The binder covered an acidic surface of a cadherin domain-containing protein from Legionella, made up of several stretches of strand and their adjoining loops, with a few hydrophobic side chains among the charges.

Target sequence: MSKPLSSLLICFISSVVFANQGTKSCKPQVVTPIENWEIVAFNTADIPTSHAFQGENLIYSVKAHPHNKVNQVTIDSNNGRIKIKADGKDNFDVLVHVTNKCGSTSTTFNVQIDEED

The starting design was a 69-residue minibinder: QELRRTYEFTRRYVFSSFPSFERFLRRLQERAAREGLDVELLGLEYEVMDDGRIQARATLRASPSARAA

Every structure and outcome described here came from computation, and none from an assay. Each step made one swap in the best design so far, called the incumbent, and was judged against it.

Step 1, p.Tyr13His, was disfavored by the calculation. Tyr13, on the binder's first strand, had rested against target Glu38. The variant could not be placed reliably on the target, so its contacts were unknown, but the smaller, more polar ring may have covered the glutamate less well.

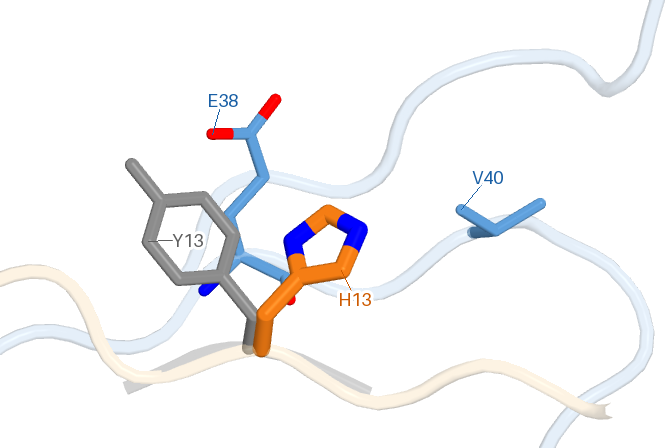
The p.Tyr13His swap beside target Glu38 and Val40, with the old side chain gray, the new one orange and target residues blue. The close-ups each come from a single predicted structure, whose polar contacts are dashed; the text counts only contacts that most of the models share.

In step 2, p.Arg12Ala was predicted to be harmless but no improvement, and the incumbent stayed. Binder Arg12, also on the first strand, had touched target Glu35 and Trp37 and formed a salt bridge with the former. Alanine gave up Glu35, as did binder Thr10, but kept the Trp37 contact and the backbone hydrogen bonds to target Asn36 and Glu38. Strand pairing apparently mattered more here than charge.

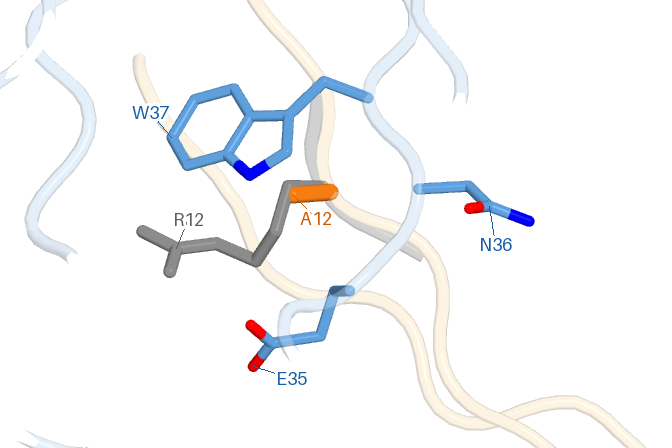
The p.Arg12Ala swap with target Glu35, Asn36 and Trp37.

With p.Arg12Asp in step 3, the modelled interaction became much weaker. No dependable pose emerged. Since alanine had been tolerated, loss of the salt bridge was an unlikely explanation. Aspartate probably repelled target Glu35, and its low preference for strands may have disturbed the backbone pairing.

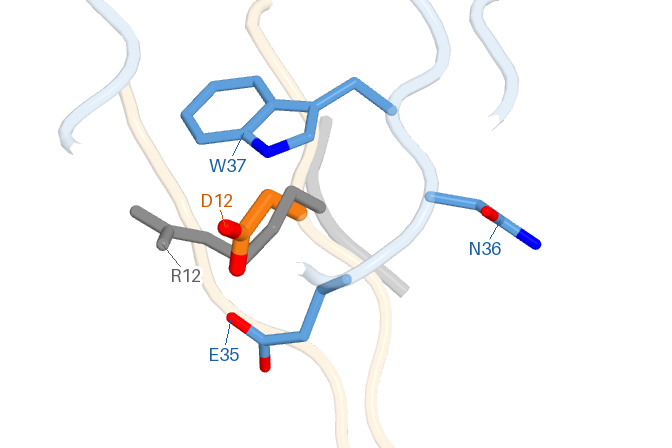
The p.Arg12Asp variant laid onto the incumbent's pose, near target Glu35, Asn36 and Trp37.

Step 4, p.Val14Ile, was computed to be strongly unfavorable. Binder Val14 had nestled among target Trp37, Ile39, Asn43 and Ala45 while its backbone paired with target Glu38 and Val40. The variant's placement was uncertain, but in so enclosed a site even one extra carbon could have pushed the paired strands apart.

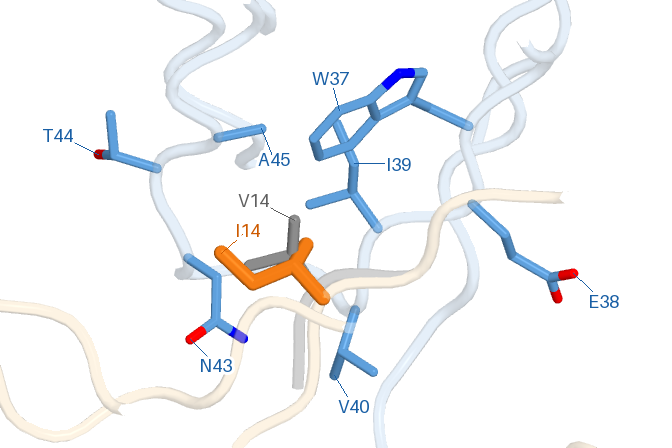
The p.Val14Ile variant overlaid on the incumbent's pose, among target Trp37, Ile39, Asn43 and Ala45.

The calculation strongly disfavored p.Ser16Leu in step 5. Ser16, in a binder loop, had only grazed target Asn43, and the variant gave no trustworthy complex. That marginal contact did not explain so large an effect, although the loop may have needed a small or polar residue.

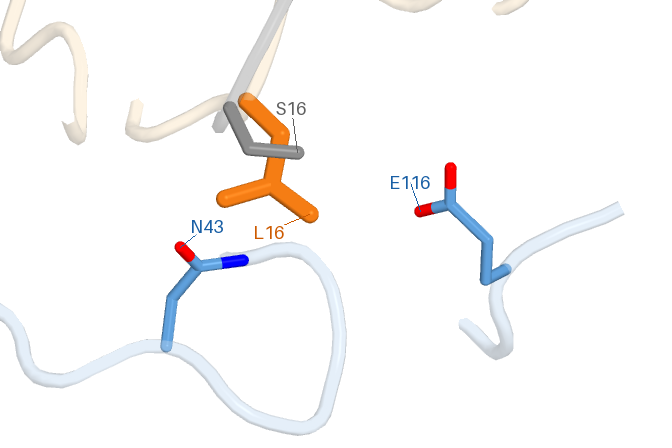
The p.Ser16Leu variant on the incumbent's pose, with target Asn43 and Glu116.

Step 6 introduced p.Arg57His, which was predicted to be very harmful. From the binder's third strand, Arg57 had lain against target Glu35 and formed a salt bridge with it. No reliable pose showed what histidine did, but being shorter and mostly uncharged, it was probably a poor partner for the glutamate.

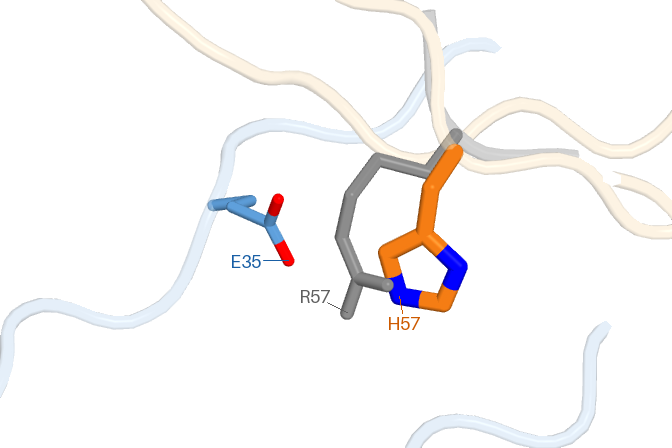
The p.Arg57His variant superimposed on the incumbent's pose, beside target Glu35.

In step 7, p.Arg12Asn greatly weakened the modelled interaction and left the binder without a convincing placement. Asparagine is neutral, so repulsion alone could not account for the results at binder position 12. Like aspartate, it often favors turns over strands, which suggested that both residues upset the pairing with target Asn36 and Glu38 that alanine had preserved.

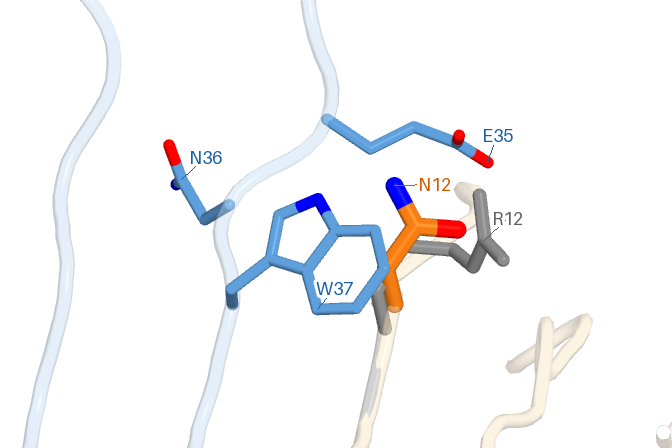
The p.Arg12Asn variant on the incumbent's pose, with target Glu35, Asn36 and Trp37.

Step 8, p.Arg57Glu, was heavily disfavored by the calculation. The swap put an acid where the binder's arginine had paired with target Glu35, and the resulting pose was unreliable. Together with the histidine result, this suggested a preference for a long, positive side chain. The starting design remained the incumbent.

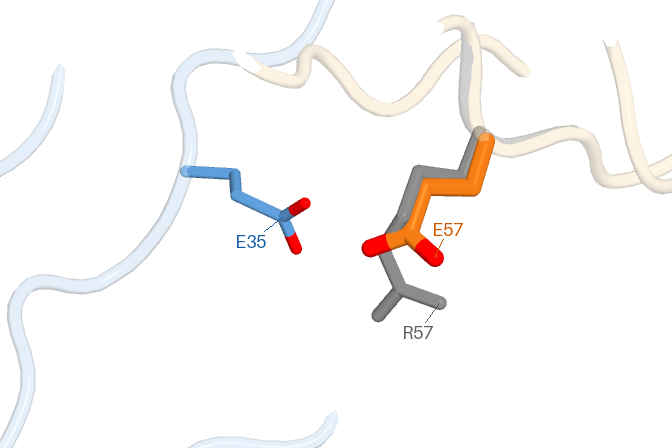
The p.Arg57Glu variant laid onto the incumbent's pose, next to target Glu35.

With p.Phe24Gln in step 9, the modelled interaction became much stronger, and the variant became the incumbent. Phe24, on the binder's first helix, had leaned on target Val40 and Asp114. Glutamine kept both contacts and added target Glu38, although binder Arg27 lost its salt bridge to target Asp117. A polar amide probably suited these acidic surroundings better than a ring that screened carboxylates from water without offering hydrogen bonds.

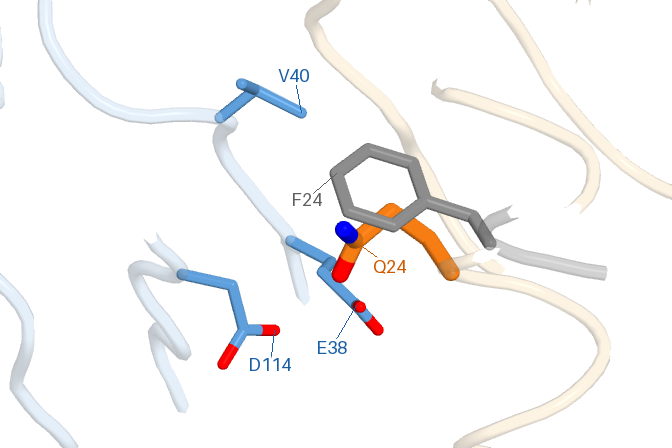
The p.Phe24Gln swap with target Glu38, Val40 and Asp114.

Step 10, p.Arg11Tyr, was computed to be highly unfavorable. Arg11, on the binder's first strand, had formed a salt bridge with target Glu38. The variant could not be positioned with confidence, and the likeliest reason was that a neutral ring could not replace the charge pair.

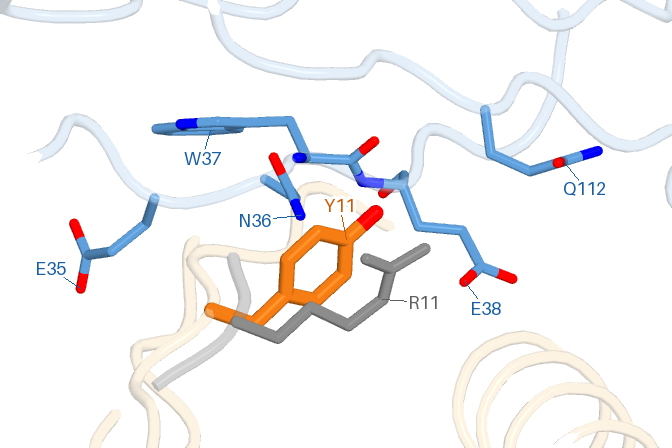
The p.Arg11Tyr variant overlaid on the incumbent's pose, near target Glu35 through Glu38 and Gln112.

In step 11, p.Gln24Arg was predicted to be helpful and was carried forward. Arginine retained glutamine's contacts with target Glu38, Val40 and Asp114, and added a hydrogen bond to the backbone of target Glu115 and a salt bridge to target Glu116. Elsewhere, binder Arg11 gained a hydrogen bond to target Gln112, while binder Arg12 lost its bridge to target Glu35 and binder Phe15 left target Val40. The order of phenylalanine, glutamine and arginine suggested that this site rewarded polarity, and positive charge still more.

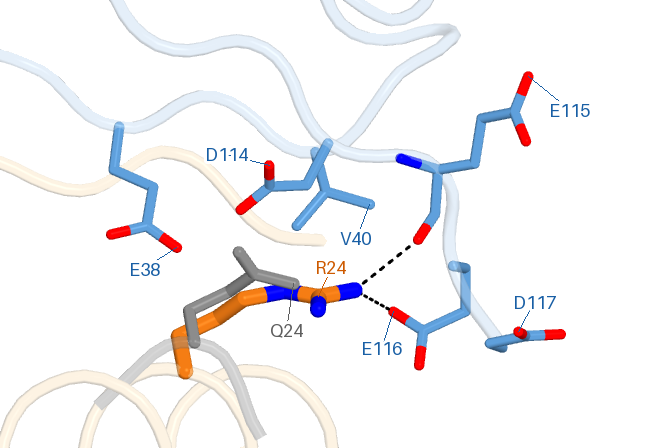
The p.Gln24Arg swap with target Glu38, Val40 and Asp114 through Asp117.

The calculation favored p.Arg53Val in step 12, making it part of the incumbent. Arg53, on the binder's third strand, had touched target Asn43 and Thr44 and hydrogen-bonded to the latter's backbone. Valine kept only the Asn43 contact, and binder Val14 and Ser16 both lost interactions with that residue. These losses did not explain the gain. A compact side chain may simply have been easier to accommodate than a long, charged one with no acidic partner.

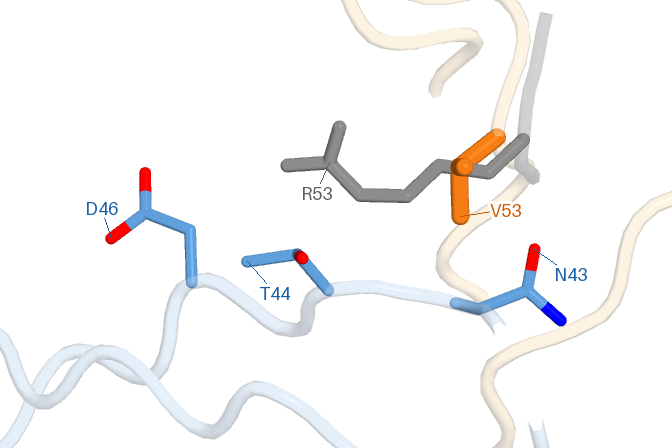
The p.Arg53Val swap beside target Asn43, Thr44 and Asp46.

Step 13, p.Tyr13Phe, left the modelled interaction essentially unchanged and was not adopted. The ring still lay against target Glu38. Binder Arg31 gained a salt bridge to that glutamate as binder Arg24 lost contact with it, and binder Arg23 lost its bridge to target Asp117. The hydroxyl thus seemed dispensable, while the earlier histidine result pointed to a need for the larger, less polar ring.

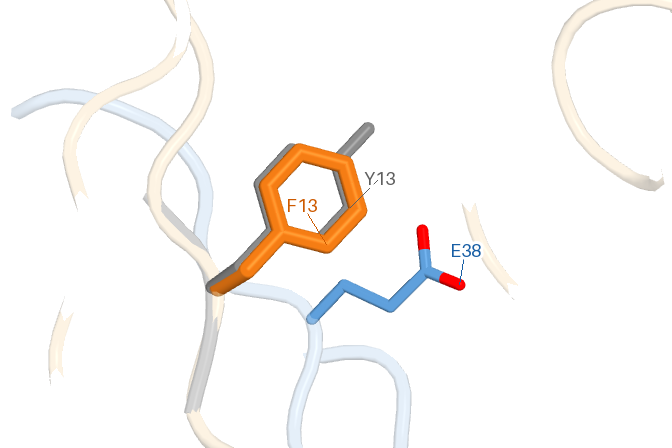
The p.Tyr13Phe swap next to target Glu38.

In step 14, p.Val53Ala was computed to be neutral, so valine stayed. Alanine only brushed target Asn43 and Thr44, while binder Val14 regained its contact with Asn43. Because both small residues served, the earlier gain probably owed more to removing arginine than to any special fit of valine.

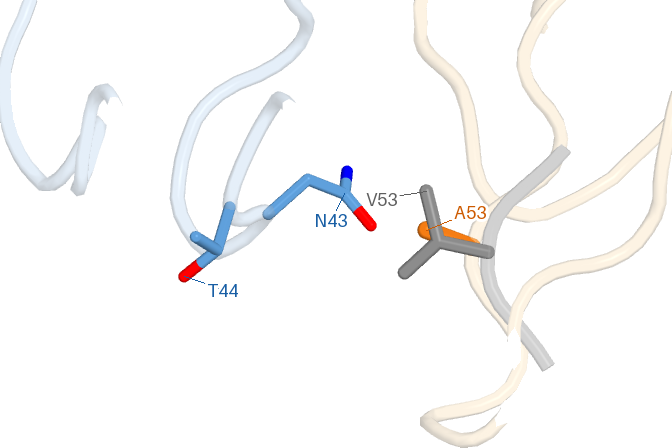
The p.Val53Ala swap with target Asn43 and Thr44.

Step 15 applied p.Arg12Ala to the current incumbent, where it was predicted to be harmless but was not kept. The backbone bonds to target Asn36 and Glu38 and the contact with target Trp37 survived. Target Glu35 lost its interactions with binder positions 10 and 12 and its salt bridge to binder Arg57, and binder Arg23 lost its bridge to target Asp117. The Arg57 bridge alone was therefore unlikely to explain the sensitivity of position 57.

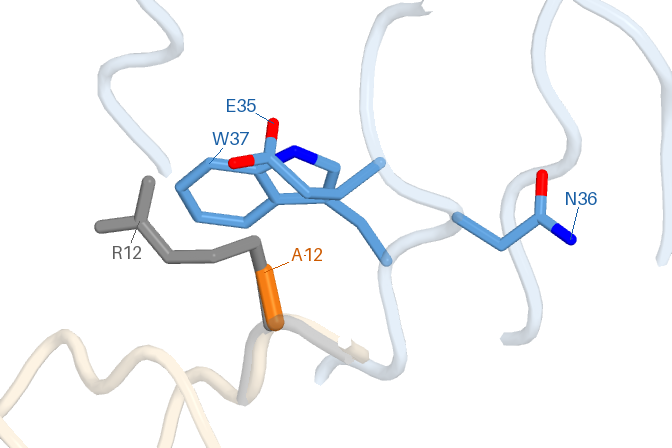
The p.Arg12Ala swap beside target Glu35, Asn36 and Trp37.

The calculation was indifferent to p.Arg31Lys in step 16, and the incumbent stood. Arg31, on the binder's first helix, had scarcely reached target Gln112, and lysine made no lasting contact. The bridge from binder Arg23 to target Asp117 also disappeared. Position 31 appeared to be peripheral.

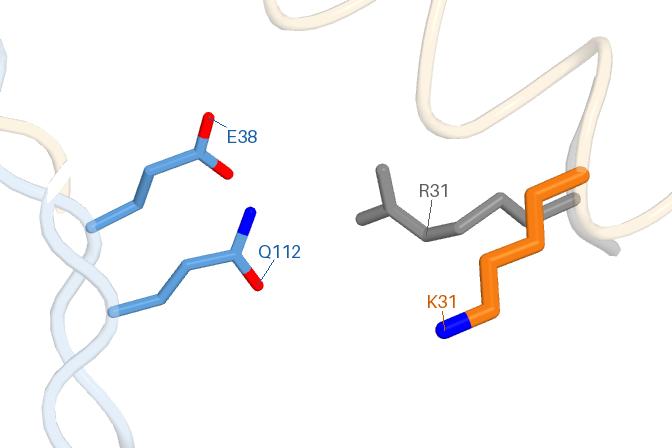
The p.Arg31Lys swap with target Glu38 and Gln112.

With p.Arg23Leu in step 17, the modelled interaction stayed about the same, and arginine was retained. From the binder's first helix, Arg23 had formed salt bridges with target Glu116 and Asp117, whereas leucine merely rested against Asp117. Hydrogen bonds from binder Thr10 to target Glu35 and from binder Ser20 to target Glu116 were also lost. Charge pairs from this position to the target's presumably mobile chain end seemed to contribute little.

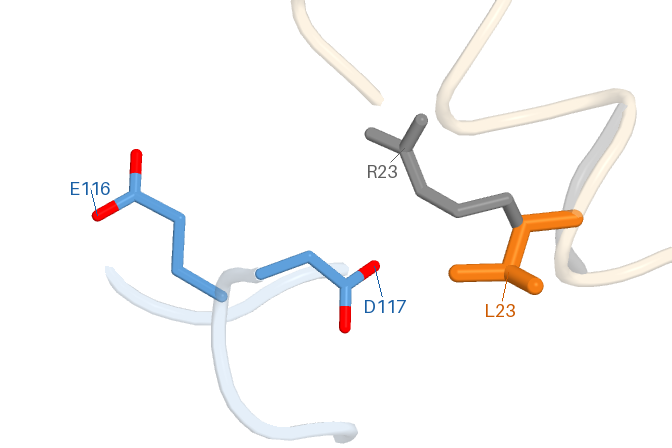
The p.Arg23Leu swap near target Glu116 and Asp117.

Step 18, p.Gln55His, was computed to be neither favorable nor unfavorable and was not carried forward. On the binder's third strand, histidine reproduced glutamine's contacts with target Trp37 and Asp46, including the hydrogen bond to the Asp46 backbone, and also reached target Ala45. Binder Arg23 lost its bridge to target Asp117. Either polar side chain apparently did the same job.

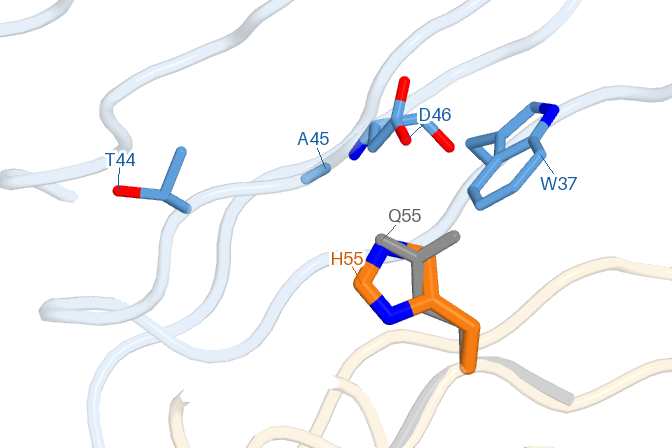
The p.Gln55His swap among target Trp37, Thr44, Ala45 and Asp46.

The best design of the series was the incumbent from step 12. It differed from the start by p.Phe24Arg and p.Arg53Val, and its modelled interaction was much stronger, with a confidently predicted interface.

Final sequence: QELRRTYEFTRRYVFSSFPSFERRLRRLQERAAREGLDVELLGLEYEVMDDGVIQARATLRASPSARAA

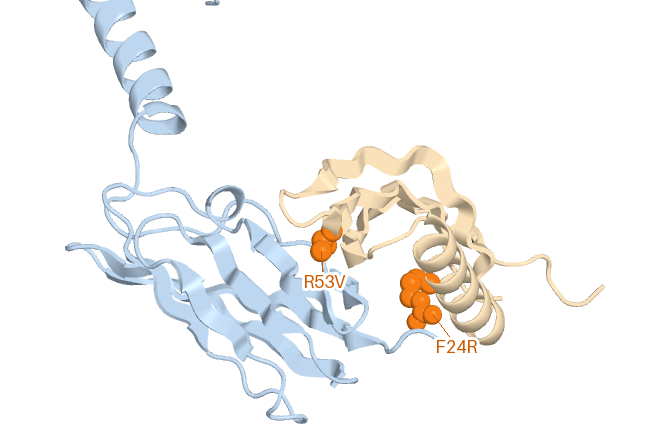
The whole final complex, with the target pale blue, the binder pale orange and the side chains that differ from the start as orange spheres.

Overall, the predictions favored a binder whose first strand paired, through the backbone of positions 12 and 14, with target Asn36, Glu38 and Val40. Along that binder strand they favored Arg11 opposite target Glu38, tyrosine or phenylalanine over histidine at position 13, and valine over the bulkier isoleucine at position 14. Position 12 accepted arginine or alanine, but aspartate and asparagine were strongly disfavored, as were tyrosine at position 11 and leucine in place of the loop's Ser16.

Around that strand, the predictions favored positive charge only at selected sites. Binder position 24 did best with arginine and worst with phenylalanine. Its salt bridges ran to target Glu116 in one model and to Asp114 and Asp117 in the final one, so the acidic patch probably mattered more than any single partner. Binder position 57, beside target Glu35, favored arginine over histidine or an acid, whereas position 53 favored a small nonpolar residue over arginine. Binder position 55 accepted either glutamine or histidine against target Asp46, and positions 23 and 31 tolerated the swaps tried there.